Interviewer: The target is desulfoferrodoxin from Oscillospiraceae: MRQTKESLQFLTSDQCPGFAIVPWGLDAPLMCCGQQLQKLVPGQVDAAVEKHQPVVLRQDDTVTVEVGQNHHPMGEEHLIDWVFLQTDCGGHYHLLTAQSQPVCQFVLAPGESPVAVYAHCNLHGLWRQDI

The starting binder is a nanobody: QVQLQESGGGLVQAGGSLRLSCAASGRTFRILSMGWFRQAPGKEREFVAAVYVITGYTYNADSVKGRFTISRDNAKNTVSLQMNSLKPEDTAVYYCAATDNPTFPEENYDYWGQGTQVTVSS

Structure prediction before any mutation:
């Protein structure tokens, strides 16, 4: 494994819109609007696993993700809004909207190996599937 | 790149059943979804059903829900449409379609077959 440091973090705040991706751990907190950003923890929210757990398949250089075994609803108020593929040398993100299915594909560079897929639900938090 | 070939169309009496098949060939490893559309004379082409390749999750148009069942044979890269309780309104050319881009099932299919005629007599 070239770069699978356990320091990859996704941070958010209930005071500021959006989220942050932190490839390496920080020794100090990140602040937004006078508040510390909060780390998203995979599987922390108690919600339907069959709709939130990413289902992942690699074929050659392509990684395909469907969220989940039963497709998650995609609406303006409740959706999977992004998917992140962690690899041994970096990561890929894919933004989703209410105009799409909860599905995406990533293409790996030569020699790049997938490590994990993260999916985020705007109401039910972060979910992770190891590859 | 991807070629699609439909089969199974024909003439059937109302209330009857018919099974359509579609075989995909070529560069099929990136296909995310396969499905069926239909076009009646003088009407716009409309979505019928789709299946996603990893989970097998299906989408059906309201007009065929409960009557048509889409399924995929993973081993043969084929998709089938079982059509039961057929009505004269189901008369159309049925097209197999596939996509490697995730959108709503009603939109943006990239690869299309040549179509197979289904005629339902009263």
């Amino acid at each position: 494994m070239r770069q699978t440091k356990e320091s990859l973090q996704f941070l958010t705040s209930d005071q500021c819109p959006g989220f942050a991706i932190v490839p390496w751990g920080l020794d100090a907190p990140l602040m937004c609007c006078g508040q510390q950003l909060q780390k998203l923890v995979p599987g922390q929210v108690d919600a339907a696993v069959e709709k939130h757990q990413p289902v992942v398949l690699r074929q050659d250089d392509t990684v395909t993700v469907e969220v989940g075994q039963n497709h998650h609803p995609m609406g303006e108020e409740h959706l999977i809004d992004w998917v992140f593929l962690q690899t041994d040398c970096g990561g890929h993100y894919h933004l989703l909207t209410a105009q799409s299915q909860p599905v995406c594909q990533f293409v790996l560079a030569p020699g790049e190996s997938p490590v994990a897929v993260y999916a985020h639900c705007n109401l039910h938090g972060l979910w992770r599937q190891d590859i | 790149q991807v070629q699609l070939q439909e089969s199974g169309g024909g003439l059937v009496q109302a209330g009857g059943s018919l099974r359509l098949s579609c075989a995909a060939s070529g560069r099929t490893f990136r296909i995310l979804s396969m499905g069926w559309f239909r076009q009646a004379p003088g009407k716009e082409r409309e979505f019928v059903a789709a299946v996603y390749v990893i989970t097998g999750y299906t989408y059906n148009a309201d007009s065929v829900k409960g009557r048509f069942t889409i399924s995929r044979d993973n081993a043969k890269n084929t998709v089938s449409l079982q059509m039961n309780s057929l009505k004269p309104e189901d008369t159309a050319v049925y097209y197999c379609a596939a996509t490697d881009n995730p959108t709503f099932p009603e939109e943006n299919y990239d690869y299309w077959g040549q179509g197979t005629q289904v005629t339902v007599s009263s």

Where do they meet?

Designer: The nanobody's three CDR loops cover target strands and loops around Val55 to His71 and Gln99 to Val107. Numbering is sequential along each chain, without an antibody scheme. Every structure and binding outcome here is computed rather than measured.

Interviewer: What does p.Tyr52Asn/p.Thr103His do to the binder?

Designer: Tyr52 in CDR2 rests against target Glu66, His71, Gln101 and Val103, while Thr103 in CDR3 has no steady partner. Predicted binding is far weaker, and no reliable pose emerges. Asparagine may be too small to replace the ring, though neither replacement is tested alone.

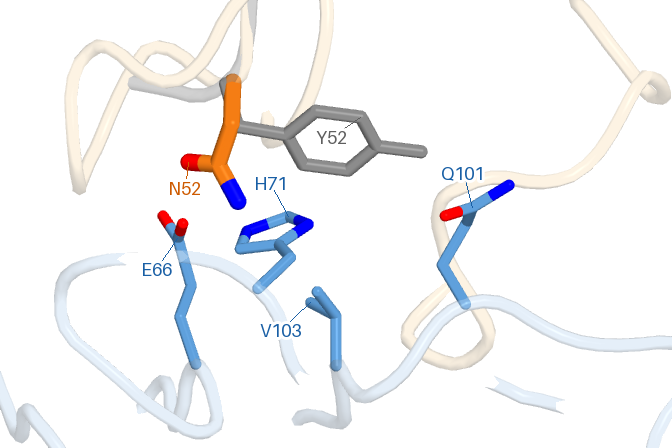
Binder p.Tyr52Asn is overlaid on the parent pose by target Glu66, His71, Gln101 and Val103, with the old side chain gray, the new orange and the target blue. The close-ups each come from a single predicted structure, whose polar contacts are dashed; the discussion ignores those that don't recur across predictions.

Interviewer: And p.Thr55Leu/p.Tyr59Val?

Designer: In CDR2, Thr55 hydrogen-bonds to target Glu66 and Gln69, and Tyr59 to target His71 and Gln101. Computed binding goes down sharply, leaving the placement uncertain. Neither new side chain can hydrogen-bond, which may be the cost.

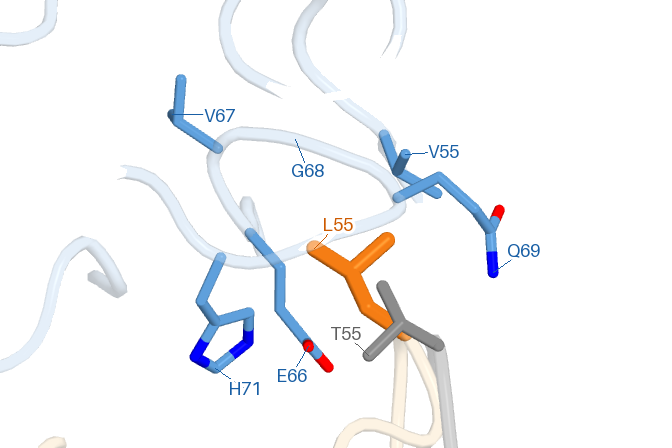
Binder p.Thr55Leu is overlaid on the parent pose near target Val55, Glu66 and Gln69.

Interviewer: What about p.Tyr57Phe/p.Thr103Pro?

Designer: Binder Tyr57 lies against target Asn70 and His71; Thr103 has no stable contact. This variant is expected to be a much weaker binder, with no dependable pose. The missing hydroxyl could matter, or proline could distort CDR3.

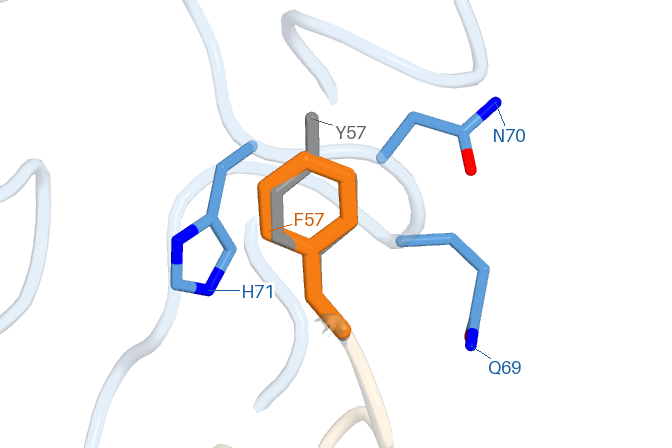
Binder p.Tyr57Phe is overlaid on the parent pose near target Asn70 and His71.

Interviewer: How does p.Thr55Gly/p.Tyr57Phe fare?

Designer: Binder Thr55 touches target Val55, Glu66 and Gln69, and Tyr57 the adjoining loop. Predicted affinity is far lower, and the pose is unresolved. Both replacements remove hydroxyls beside a largely polar surface, a plausible penalty.

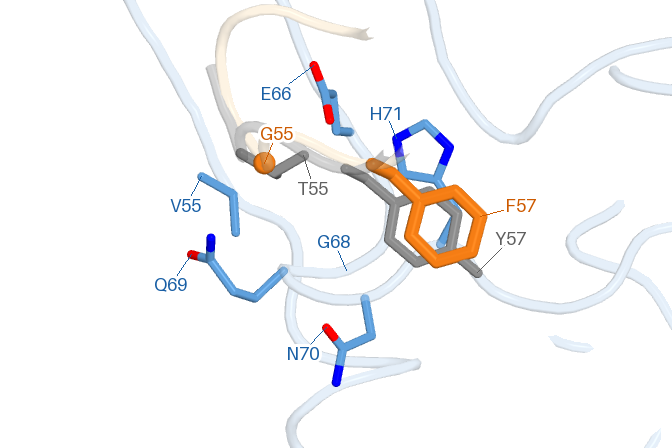
Binder p.Thr55Gly/p.Tyr57Phe appears with target Glu66, Gln69, Asn70 and His71.

Interviewer: And p.Leu32Phe/p.Ile54Leu?

Designer: Leu32 in CDR1 meets target Thr64, Val103 and Gln105; Ile54 in CDR2 meets target Leu57, Thr64 and Glu66. Predicted binding is about unchanged, so the starting design remains the parent sequence. Phe32 keeps only target Thr64, while Leu54 adds target Val55 and Val56, so loss and gain may cancel.

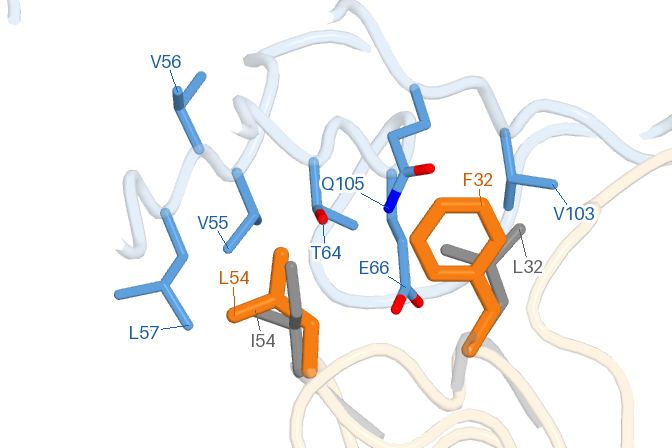
Binder p.Leu32Phe/p.Ile54Leu appears with target Val55, Leu57, Thr64 and Val103.

Interviewer: What happens with p.Phe29Arg/p.Ile54Val?

Designer: Phe29 in CDR1 only grazes target Gln59, and binder Ile54 sits across the target strands. The pair is predicted to improve binding and enters the parent sequence. Arg29 forms a salt bridge with target Asp61, while Val54 keeps isoleucine's contacts and adds target Val55. The charge pairing probably helps, though valine may contribute.

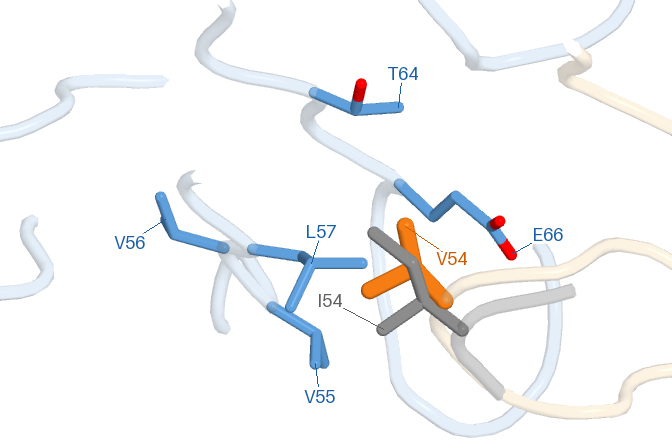
Binder p.Ile54Val appears with target Val55, Leu57, Thr64 and Glu66.

Interviewer: And p.Leu32Arg/p.Thr55Tyr?

Designer: Binder Leu32 touches target Val103 and Gln105, and Thr55 hydrogen-bonds to target Glu66 and Gln69. Computed binding goes down steeply, without a trustworthy pose. Tyrosine may be too bulky for threonine's place, or arginine's charge may sit poorly against the target valine.

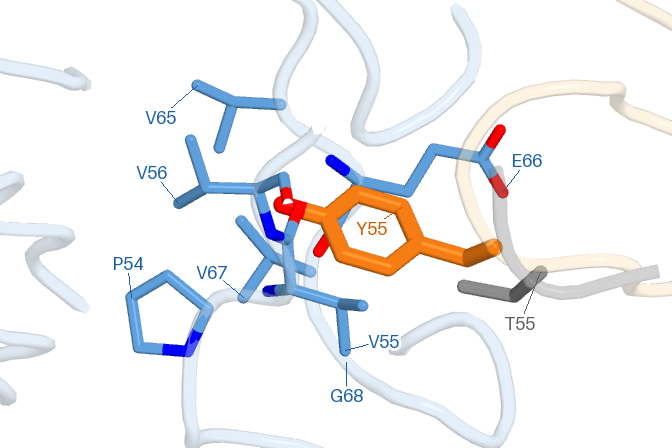
Binder p.Thr55Tyr is overlaid on the parent pose near target Val55, Glu66 and Gly68.

Interviewer: What of p.Arg30Tyr/p.Tyr52Phe?

Designer: Binder Arg30 now just brushes target Thr62 and Gln105; Tyr52 contacts target Glu66, His71, Gln101 and Val103. Predicted affinity is higher, and both replacements are kept. Tyr30 settles against target Thr62, and Phe52 retains the old ring's partners, suggesting that hydroxyl is dispensable. Binder Arg29 gains a backbone hydrogen bond to target Gln105, while Tyr59 loses its bond to target His71. Better seating of CDR1 may explain the gain.

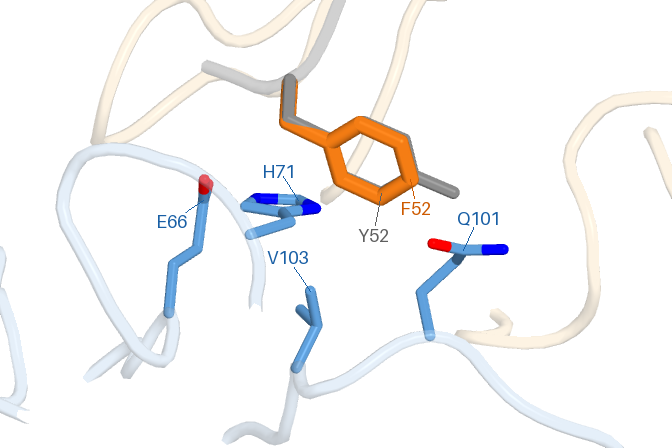
Binder p.Tyr52Phe appears with target Glu66, His71, Gln101 and Val103.

Interviewer: How about p.Phe52Leu/p.Tyr57Ile?

Designer: Both binder rings touch target His71, with Phe52 also reaching target Glu66, Gln101 and Val103. Predicted binding is much weaker, with no convincing placement. Position 52 may need a flat aromatic face, although isoleucine at 57 could also be responsible.

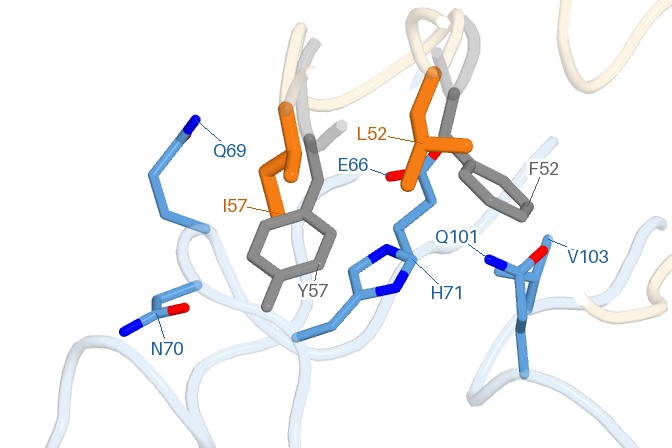
Binder p.Phe52Leu/p.Tyr57Ile appears with target Glu66, Asn70, His71 and Val103.

Interviewer: And p.Thr28Val/p.Tyr57Gln?

Designer: Binder Thr28 has no lasting contact, and Tyr57 leans on target Asn70 and His71. Computed binding holds roughly level, so the parent sequence stands. Val28 stays unengaged, while Gln57 touches target His71 and hydrogen-bonds to its backbone. A polar contact can apparently substitute for the ring here.

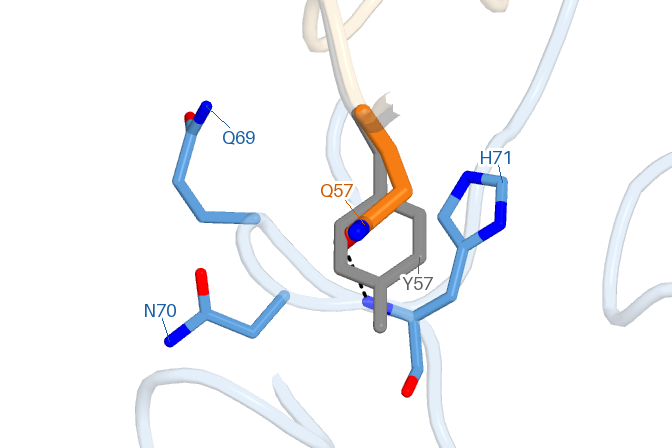
Binder p.Tyr57Gln appears with target Gln69, Asn70 and His71.

Interviewer: What does p.Leu32Tyr/p.Tyr57Leu do?

Designer: Binder Leu32 meets target Val103 and Gln105, and Tyr57 meets target Asn70 and His71. The pair is predicted to impair binding severely. Yet Tyr32 adds target Thr64, Cys104 and a hydrogen bond to the Gln105 backbone, and the new leucine adds target Gln69. Binder Tyr59 loses its packing against target Gln101, but the contacts hardly explain so large a drop.

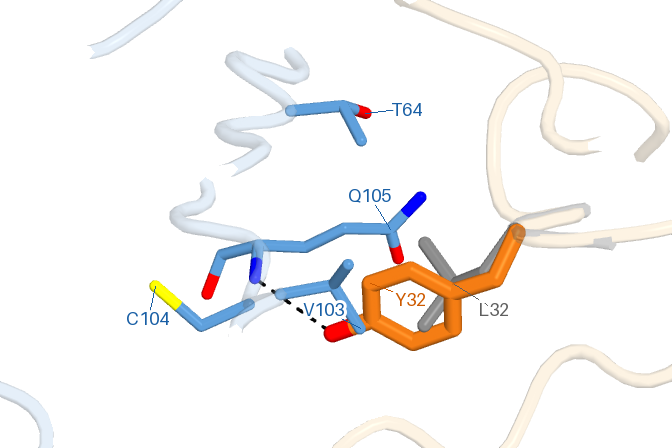
Binder p.Leu32Tyr appears with target Thr64, Val103, Cys104 and Gln105.

Interviewer: And p.Arg29Phe/p.Val54Leu?

Designer: Binder Arg29 pairs with target Asp61 and touches Gln59 and Thr62; Val54 spans target Val55 to Leu57, Thr64 and Glu66. Predicted affinity is lower. Leu54 keeps valine's partners, but Phe29 merely skims target Gln59 and Asp60, and binder Val53 and Pro102 lose backbone hydrogen bonds. The missing salt bridge is a likely contributor.

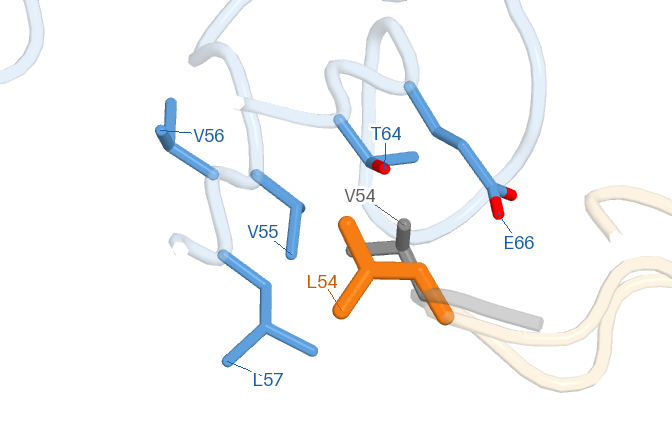
Binder p.Val54Leu appears with target Val55, Leu57, Thr64 and Glu66.

Interviewer: What about p.Asp100Lys/p.Phe104His?

Designer: In CDR3, Asp100 has no regular partner, and Phe104 rests on target Gln99 and Gln101. Predicted binding is stronger, and this variant becomes the parent sequence. His104 makes a backbone-to-backbone hydrogen bond with target Gln99, and binder Pro102 gains packing against target Gln101 as Tyr59 loses it. Lys100 makes no steady contact. The loop may sit better, or the charge reversal may act indirectly; their effects cannot be separated.

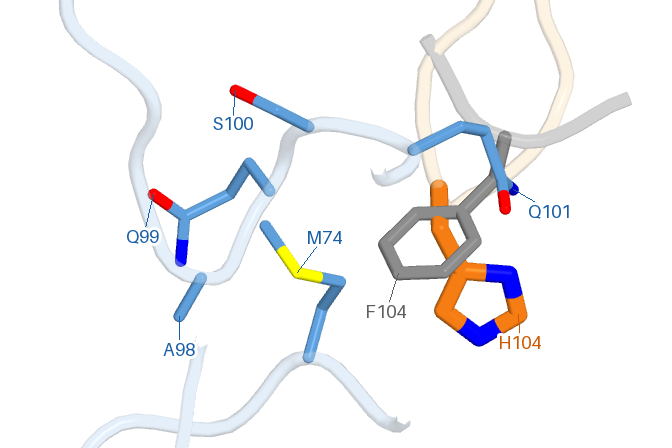
Binder p.Phe104His appears with target Gln99, Ser100 and Gln101.

Interviewer: And p.Arg29Asn/p.Thr103Glu?

Designer: Binder Arg29 bridges to target Asp61, and Thr103 now has a backbone hydrogen bond to target Gln101. This is expected to be a weaker binder. Asn29 hydrogen-bonds to that aspartate, Glu103 only grazes the target's Gln99 to Gln101 loop, and binder His104 loses its backbone bond there. Losing the charge pair and loosening CDR3 could both count.

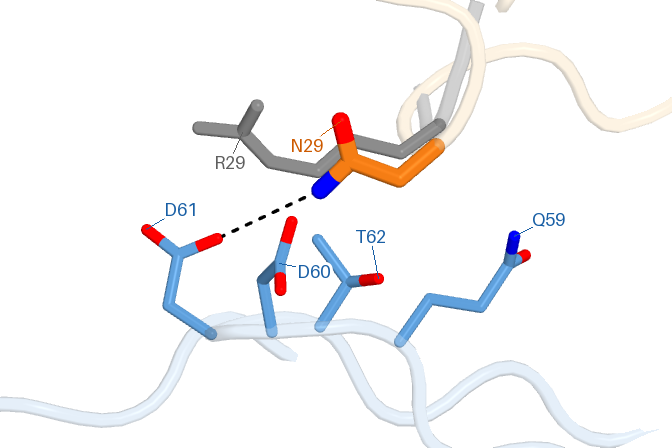
Binder p.Arg29Asn appears with target Gln59, Asp60, Asp61 and Thr62.

Interviewer: How does p.Leu32Trp/p.Pro102Tyr fare?

Designer: Binder Leu32 now touches target Thr64, Cys104 and Gln105; Pro102 meets target Val103 and bonds backbone to backbone with Gln101. Computed binding goes down greatly. Trp32 trades target Gln105 for Val103, Tyr102 moves to target Ser100, and Arg29 switches its salt bridge from target Asp61 to Asp60. The larger rings may push the binder out of position.

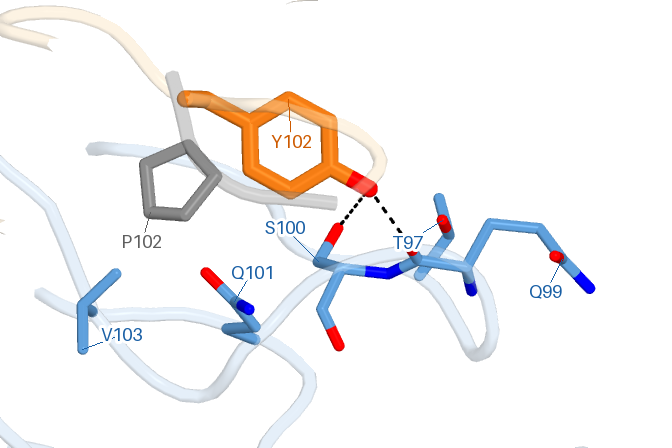
Binder p.Pro102Tyr appears with target Ser100, Gln101 and Val103.

Interviewer: Which design comes out best overall?

Designer: The one carrying p.Phe29Arg/p.Arg30Tyr/p.Tyr52Phe/p.Ile54Val/p.Asp100Lys/p.Phe104His. Its predicted binding is far stronger than the starting design's, and its interface is modelled with confidence.

Its sequence is: QVQLQESGGGLVQAGGSLRLSCAASGRTRYILSMGWFRQAPGKEREFVAAVFVVTGYTYNADSVKGRFTISRDNAKNTVSLQMNSLKPEDTAVYYCAATKNPTHPEENYDYWGQGTQVTVSS

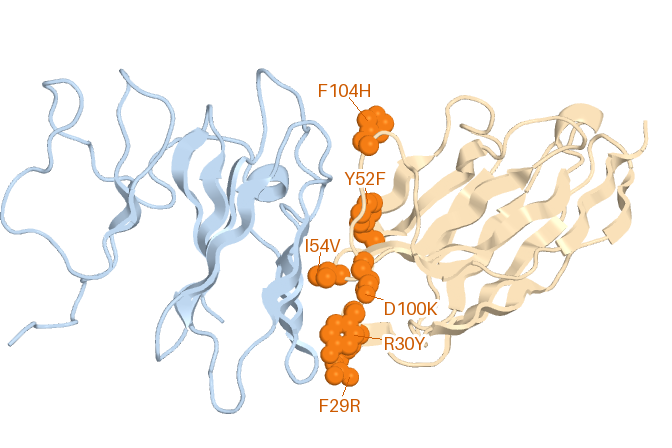
The final complex shows the target in pale blue, the binder in pale orange and the replaced side chains as orange spheres.

Interviewer: So what does this target want from a binder?

Designer: Replacements come in pairs throughout, so single-position preferences are inferences. In CDR1, the predictions favor arginine at 29 facing target Asp61, tyrosine at 30 against target Thr62, and leucine at 32.

In CDR2, they favor an aromatic ring at 52, an aliphatic residue such as valine at 54, and threonine at 55, with the backbone of binder residues 53 to 55 hydrogen-bonding to target Glu66. Position 57 seems to want a side chain capable of hydrogen bonding, tyrosine or glutamine, beside target His71.

In CDR3, they favor Pro102, Thr103 and His104, accompanied by Lys100, making backbone hydrogen bonds to target Gln99 and Gln101.

They disfavor variants that give up the binder's charge at 29, ring at 52 or threonine at 55, or that make 57 nonpolar. Extra bulk at 32 is at best neutral, and enlarging both 32 and 102 is predicted to impair binding heavily.